# Designing a minibinder against a clostridial DUF177 protein

The binder covers a mixed surface on its target, a DUF177 domain-containing protein from Clostridia. At the centre lies a helix that is acidic at one end and hydrophobic at the other. The loops and strands around it offer more acidic side chains, nonpolar patches and exposed backbone.

Target sequence: MYIDVKELNNNKNTNRAIDANIDSEDIFIGNSEVKTIDKICFSGSIRKLENIIYLEGVVTGKLSLLCSRCLERFQYLLNIEIKEKFTQVPSEEDEYITFLDRDKINLIDLLENNILMSLPIKKLCNEDCKGLCQQCGCNLNKKTCNCSIGNVDPRLEKLKELFLTD

The starting design is a 77-residue minibinder that meets this surface with two helices.

Starting sequence: GKEETEEIAQFLIDQFIALFERNAKRAESPEERYRAMERQYKYFLKALKLRGIKDTQEFVRRFLERMEAVLEAIAAQ

In silico complex, binder last:
């Protein structure tokens, strides 16, 4: 999906509305830990001022993430603001202004990168998530288990058995 | 802390490299692939900055090494 910027160069229509709905199969967000549930929606505008093209808007959608502690999938509501700058003049490219060597912007590529930048590092289904029992793997948010009270490494337990028995 | 910073940076490396690999394989020309490389590098740096990571030299070195590996794998095909 591409945004044509050619019209921004030559007329008074310098601020154009952009509305896009991206199907889940058309967008790639890193690895298999992150999935889109429904469409990803972008609503914004594009304009040119001097030699800089400004693309601004809001990305909304629903992601299915794996909780880092209990490994359950949970729904994450995506709502991020995008502000991107482009230039077709190579000498004006810098850290925040991307060189555009054609009259088109790849909207999907832009959304993928902005979503990745916004993802929570600690993907927790709940701030109070108790996680998995390290011995039996049960979800401590749903159950309690009678696994070891002590904080003993299983490898250390094996060593104790070797020394305590002949 | 240092371990949190390492975890954050490695997460970002992995995600952005996965995206770069897909885009680089989809590129129809060497120039398109180079543009994908440049965009991905800029977004990675921006992501580190947004997460407050200031000492970036090692993470950038690892990221570039991973990008090179992707490009070499594509060229071998």
């Amino acid at each position: 999906m591409y945004i044509d910027v050619k019209e921004l160069n030559n007329n008074k229509n310098t601020n154009r509305a952009i509305d896009a709905n991206i199907d889940s199969e058309d967008i790639f967000i890193g690895n298999s830990e992150v999935k889109t549930i429904d469409k990803i929606c972008f609503s914004g505008s594009i304009r040119k001022l001097e030699n800089i093209i400004y693309l601004e808007g809001v990305v909304t959608g629903k992601l299915s993430l794996l909780c880092s502690r209990c490994l359950e999938r949970f729904q994450y509501l995506l709502n991020i603001e995008i502000k991107e700058k482009f230039t077709q003049v190579p000498s004006e490219e810098d850290e925040y202004i991307t060189f555009l060597d054609r009259d088109k912007i790849n909207l999907i590529d832009l959304l993928e990168n902005n979503i990745l930048m916004s993802l929570p590092i600690k993907k927790l289904c709940n701030e109070d998530c108790k996680g998995l029992c390290q011995q039996c793997g049960c979800n401590l948010n749903k159950k309690t288990c009678n696994c070891s009270i002590g904080n003993v490494d299983p490898r250390l337990e094996k060593l104790k058995e070797l020394f305590l028995t002949d | 802390g240092k371990e949190e910073t390492e975890e954050i940076a490695q997460f970002l490396i992995d995600q952005f490299i996965a995206l770069f690999e897909r885009n680089a394989k989809r590129a129809e020309s060497p120039e398109e692939r180079y543009r994908a490389m440049e965009r991905q590098y800029k977004y990675f740096l921006k992501a580190l900055k947004l997460r407050g990571i200031k000492d970036t030299q090692e993470f950038v070195r690892r990221f570039l090494e991973r990008m090179e590996a992707v490009l070499e794998a594509i060229a071998a095909q």

All structures and binding effects described here are computed, not measured. Each variant is made from the baseline, the best design so far, and compared with it. Mutations always refer to the binder.

## 1. N23R+Q40Y

Asn23 in the binder's first helix hydrogen-bonds to target Asp109, and Gln40 in the second to target Asn113. Replacing both is predicted to diminish binding greatly. The variant cannot be placed reliably on the target, so its contacts are unknown. Larger side chains may not fit these polar sites, but neither mutation can be blamed individually.

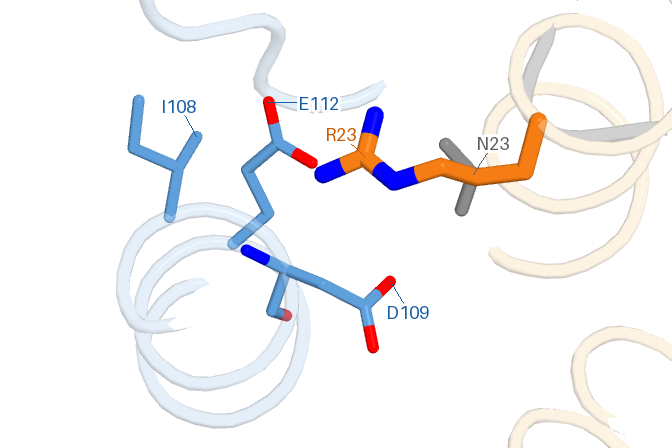
N23R overlaid on the earlier pose near target Asp109 and Glu112, with the old side chain gray, the new one orange and target residues blue. The close-ups each come from a single predicted structure, whose polar contacts are dashed; a bond that most other predictions lack is treated as absent in the text.

## 2. Y43H

Tyr43, in the second helix, hydrogen-bonds to target Glu84 and rests against Asn113 and Met117. The histidine variant is expected to be a much weaker binder. No dependable bound arrangement emerges, possibly because the smaller, more polar ring covers the target helix poorly.

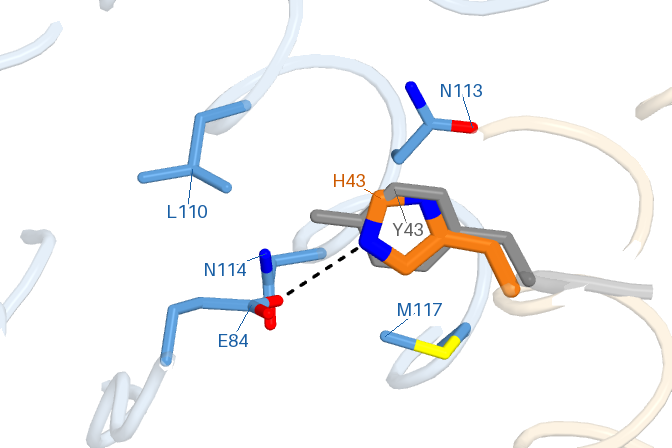
Y43H beside target Glu84, Asn113 and Met117.

## 3. F16Y

Phe16, in the first helix, lies against target Leu116 and Met117. Adding a hydroxyl is predicted to diminish binding, so the starting design remains the baseline. Tyrosine forms hydrogen bonds to the backbone of target Asn113 and Met117, but these may not repay the cost of stripping water from a hydroxyl in a hydrophobic site.

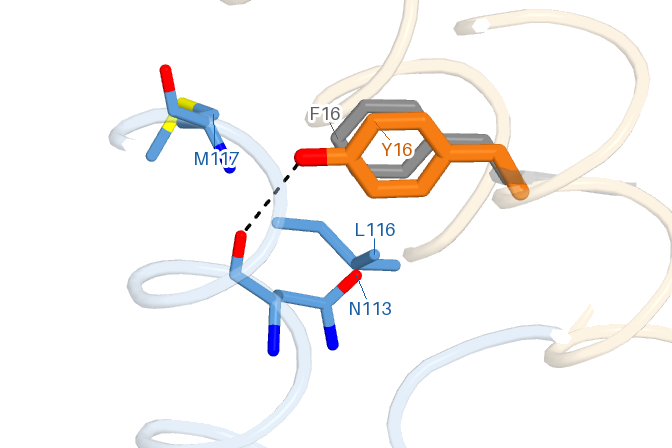
F16Y with target Asn113, Leu116 and Met117.

## 4. R51K

Arg51, in the second helix, hydrogen-bonds to the backbone of target Met117 and Leu119 and touches Ile121. Lysine is predicted to boost binding, and R51K enters the baseline. Lys51 keeps the same contacts, so they do not explain the gain. A small shift in fit may contribute: binder Phe11 now reaches target Leu119, and binder Leu50 reaches target Met117.

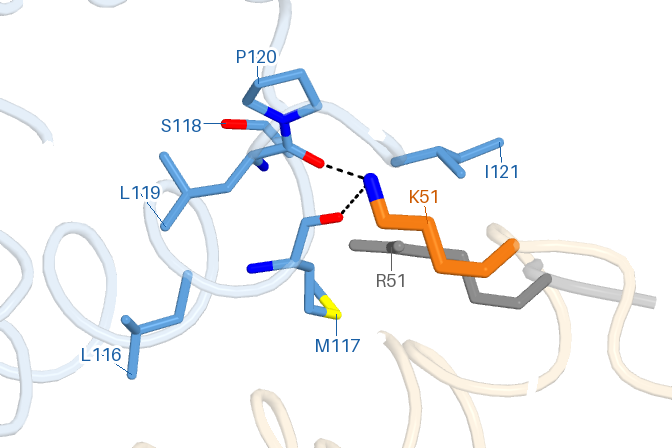
R51K near target Met117, Leu119 and Ile121.

## 5. Y43H

In the baseline carrying Lys51, Tyr43 still spans target Glu84, Asn113 and Met117. Histidine is again predicted to diminish binding sharply, and the binder's placement is again uncertain. The same result in two backgrounds suggests that the interface depends on this tyrosine.

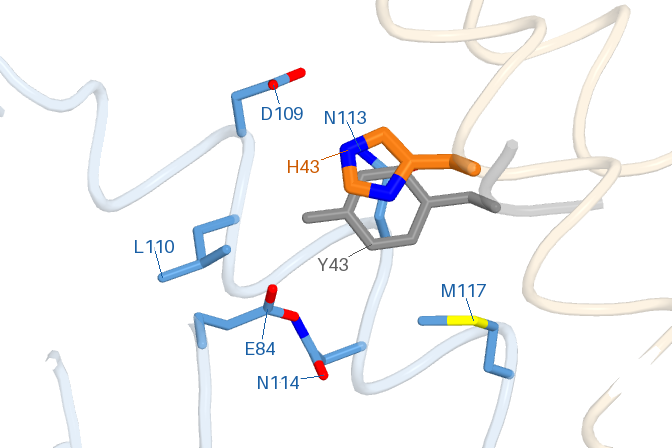
Y43H among target Glu84, Asp109, Asn113 and Met117.

## 6. K46R

Lys46, in the second helix, touches target Met117. With arginine, the design is expected to be a stronger binder and becomes the baseline. Arg46 retains that contact, forms a salt bridge with target Glu84 and lies against Glu95 and Tyr96. Its longer reach and broad charged tip probably suit this acidic patch.

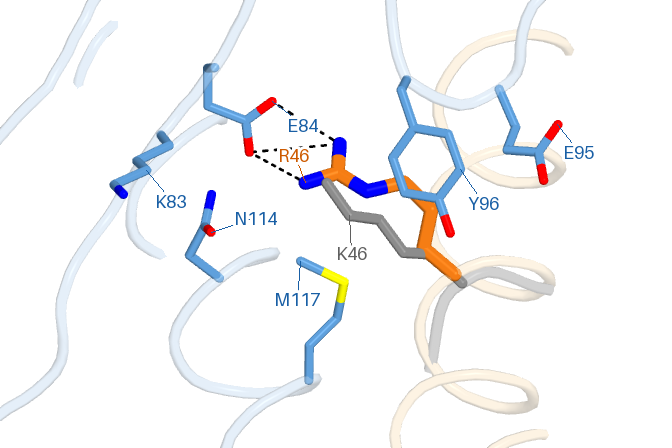
K46R with target Glu84, Glu95, Tyr96 and Met117.

## 7. K51R

This mutation restores arginine where Lys51 bonds to the backbone of target Met117 and Leu119. Predicted binding is essentially unchanged, and lysine stays. Arginine makes the same bonds, so the earlier advantage of lysine may depend on the surrounding sequence.

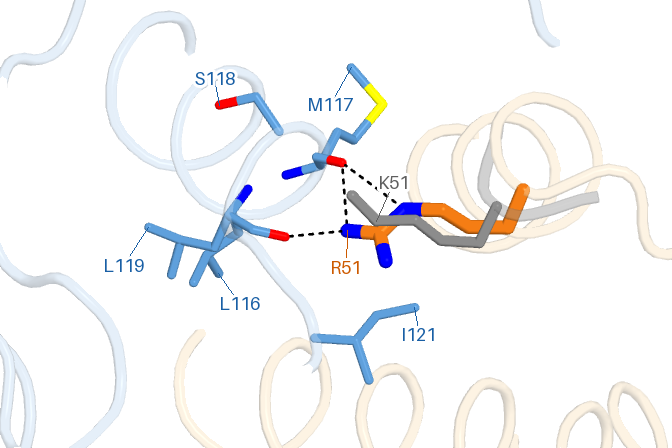
K51R beside target Met117, Leu119 and Ile121.

## 8. R46I+A47W

Arg46 pairs with target Glu84, and both it and the neighbouring Ala47 touch target Met117. A far weaker binder is expected from this pair, which is discarded. Ile46 loses the salt bridge and only grazes the target. Trp47 still meets Met117, but binder Leu50 and Lys51 lose interactions with that residue. Lost charge and added bulk could both contribute.

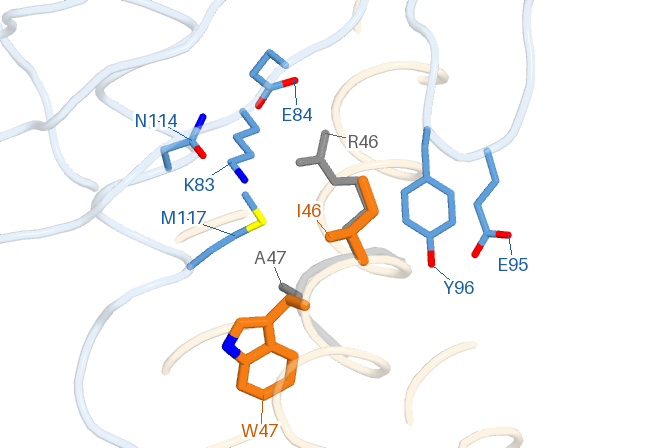
R46I+A47W near target Glu84, Glu95 and Met117.

## 9. Q15S+F16M

In the first helix, Gln15 hydrogen-bonds to target Asn31 and touches Leu116, while Phe16 contacts target Leu116 and Met117. Together the mutations are predicted to boost binding, and both are carried forward.

Ser15 keeps a hydrogen bond to Asn31, and both new residues touch Leu116. Binder Phe11 gains contact with target Asn31 and Val34, and binder Glu4 with target Lys122, although Tyr43 lets go of target Glu84. Slimmer side chains may let the helix settle better, but the credit belongs to the pair.

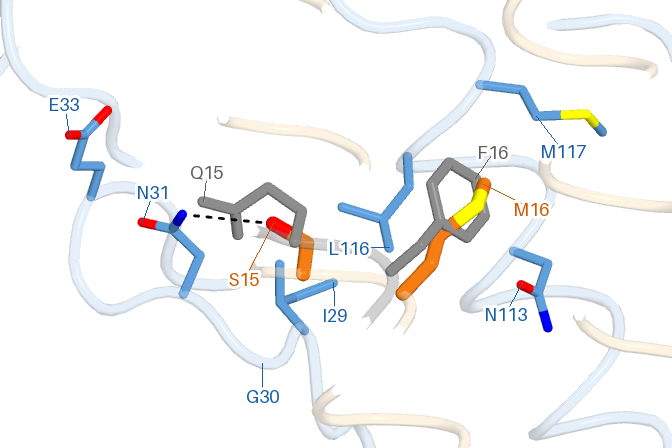
Q15S+F16M with target Asn31, Leu116 and Met117.

## 10. K42Y+R46N

Lys42, in the second helix, forms a salt bridge with target Glu93 and bonds to the backbone of Asp94 and Ile97. Arg46 pairs with target Glu84. The double mutation is predicted to diminish binding severely. Tyr42 touches only target Glu95, and Asn46 only target Met117. Removing two positive charges from this acidic region is the likely cause.

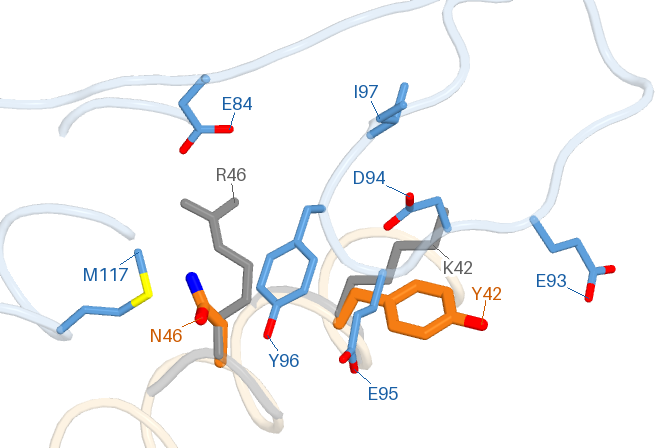
K42Y+R46N near target Glu84, Glu93, Glu95 and Met117.

## 11. S15E+L19E

Ser15 bonds to target Asn31, and Leu19, one turn along, rests on target Phe28, Glu112 and Leu116. This variant is expected to be a much weaker binder. Both glutamates find hydrogen bonds in the target loop, but Glu19 leaves Phe28 and sits near the negatively charged Glu112. Binder Phe11 also loses contacts. Repulsion and poorer hydrophobic burial probably outweigh the new bonds.

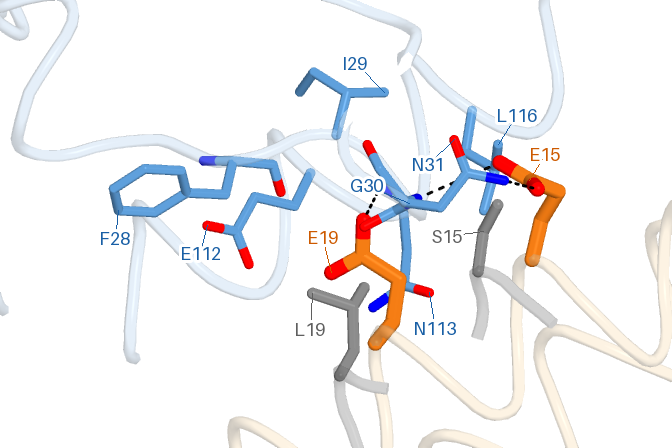
S15E+L19E with target Phe28, Asn31, Glu112 and Leu116.

## 12. Y43S

Tyr43 now lies on target Asn113 and Met117, without its bond to Glu84. Serine is predicted to diminish binding greatly. It reaches only Asn113, and binder Arg39 loses its salt bridge to target Asp109. This suggests that much of the tyrosine's value comes from its large ring.

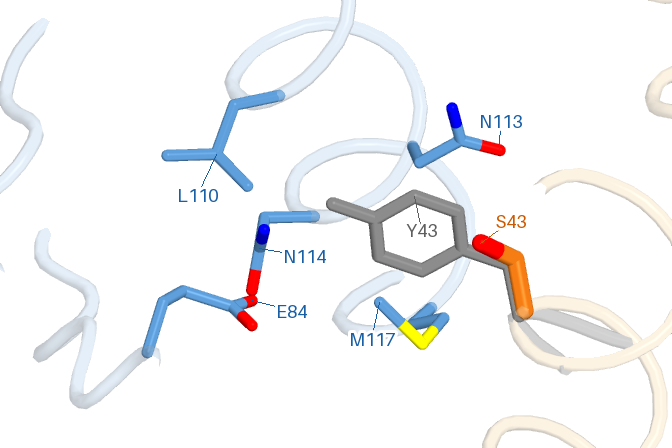
Y43S beside target Glu84, Asn113 and Met117.

## 13. R46K

Arg46 contacts target Glu84, Glu95, Tyr96 and Met117. Returning to lysine leaves predicted binding about the same, and the baseline keeps arginine. Lys46 touches only Met117, but binder Tyr43 regains its bond to Glu84, which may compensate. The arginine's salt bridge thus appears dispensable in this background.

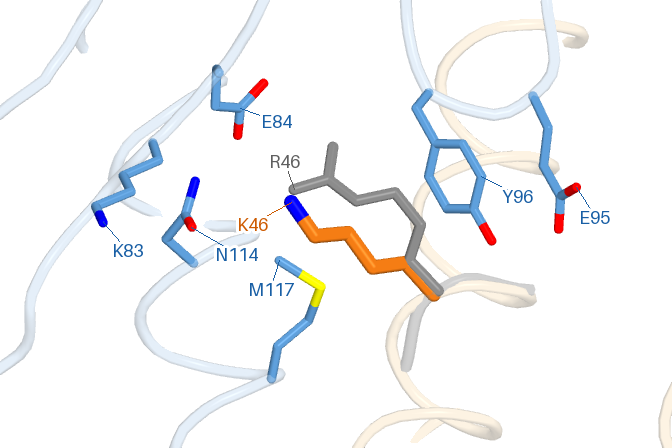
R46K with target Glu84, Glu95, Tyr96 and Met117.

## 14. K49R

Lys49, in the second helix, forms a salt bridge with target Glu95. The arginine variant is expected to bind about equally well and is not adopted. It keeps the bridge and adds a hydrogen bond to target Tyr96, so an extra contact need not bring an advantage.

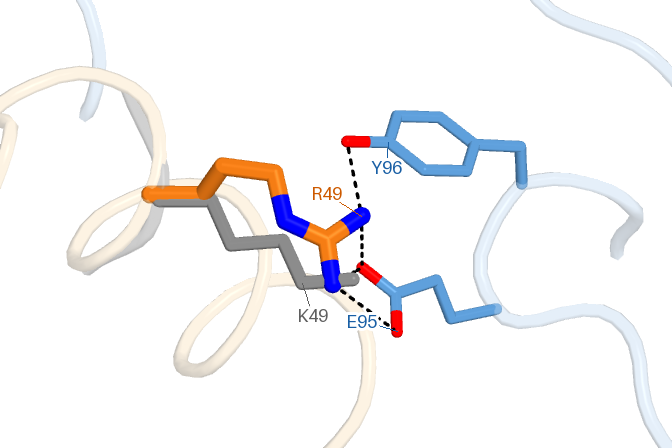
K49R next to target Glu95 and Tyr96.

## 15. L19M+K49Y

Leu19 sits against target Phe28, Glu112 and Leu116, while Lys49 pairs with target Glu95. The result is expected to be a weaker binder. Met19 keeps the leucine's partners and adds target Ile29, whereas Tyr49 makes no lasting contact. The lost salt bridge is a plausible cause, though neither mutation is tested alone.

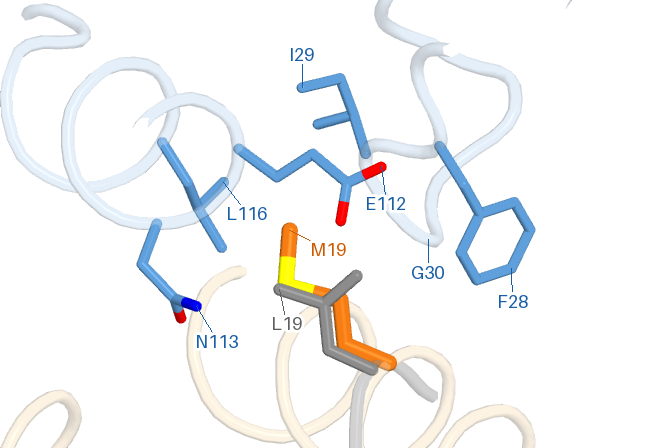
L19M among target Phe28, Ile29, Glu112 and Leu116.

## 16. L19K+N23E

Leu19 touches target Phe28, Glu112 and Leu116, and Asn23 bonds to target Asp109. Little change in binding is predicted, so the baseline stands. Lys19 forms salt bridges with Asp109 and Glu112, but binder Arg22 loses its own to the same partners, and Glu23 brings negative charge near Asp109. Gains and losses may cancel.

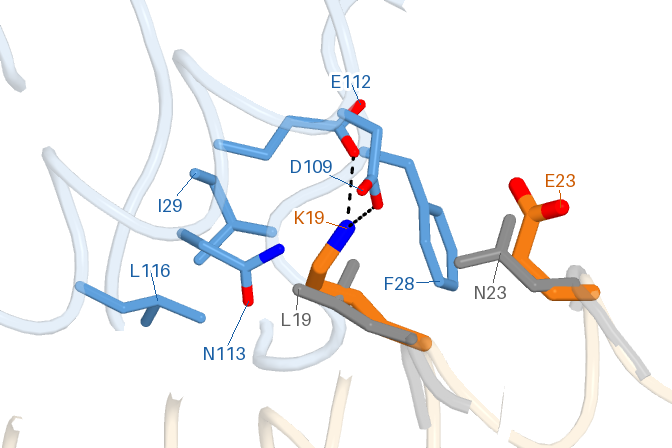
L19K+N23E near target Phe28, Asp109 and Glu112.

## 17. Y43R+K51R

Tyr43 covers target Asn113 and Met117, and Lys51 bonds to the target backbone nearby. These mutations are predicted to diminish binding steeply. Arg51 preserves the backbone bonds, while Arg43 gains a salt bridge to target Asp109 but leaves Met117. Since K51R alone is neutral in an earlier baseline, losing the tyrosine is the likelier cause.

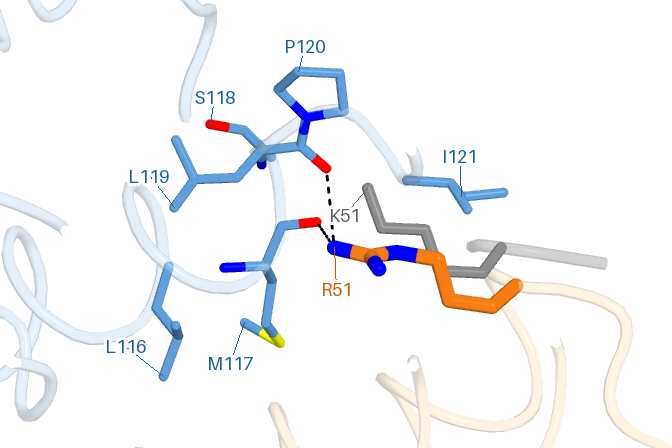
K51R with target Met117, Leu119 and Ile121.

## 18. R35Y

Arg35, in the second helix, leans on target Phe99. Tyrosine is predicted to leave binding much as it is and is not kept. It touches Phe99 and also target Asp101, suggesting that this position does not need a positive charge.

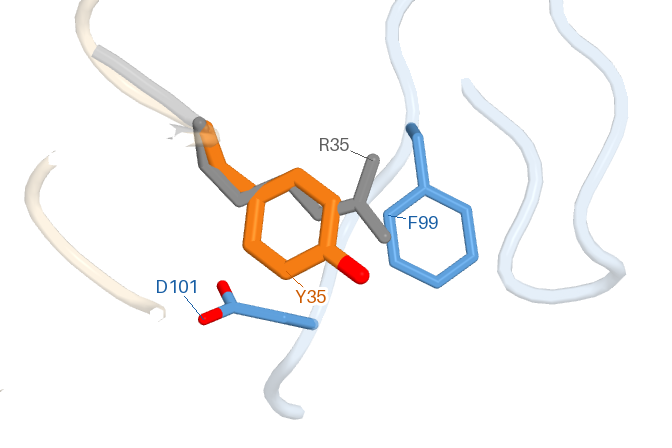
R35Y beside target Phe99 and Asp101.

## What this target wants from a binder

The best design carries Q15S+F16M+K46R+R51K. It is expected to be a much stronger binder than the starting design, and its interface is modelled with confidence.

Final sequence: GKEETEEIAQFLIDSMIALFERNAKRAESPEERYRAMERQYKYFLRALKLKGIKDTQEFVRRFLERMEAVLEAIAAQ

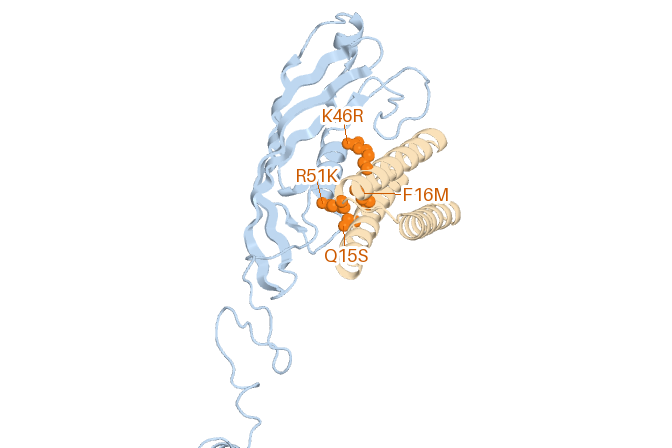
The final complex, with the target pale blue, the binder pale orange and the side chains of Q15S+F16M+K46R+R51K as orange spheres.

The predictions favor nonpolar cover around target Leu116 and Met117. Binder Tyr43 has the clearest support, since every variant replacing it fares far worse. On the first helix, Phe11 and Leu19 add to this cover, and a small polar Ser15 together with a flexible, nonpolar Met16 is preferred over the original pair.

They also favor positive side chains facing target Glu84, Glu93 and Glu95, supplied by binder positions 46, 42 and 49 respectively. Position 51 supplies hydrogen bonds to exposed target backbone. Lysine and arginine perform similarly at 46, 49 and 51 in later baselines, although Arg46 and Lys51 each improve predicted binding when introduced.

The single changes to avoid are histidine or serine at 43 and tyrosine at 16. Paired mutations, with less certainty about the cause, also argue against removing the positive charges at 42, 46 and 49, placing glutamates at 15 and 19, and adding bulk at 23, 40 and 47.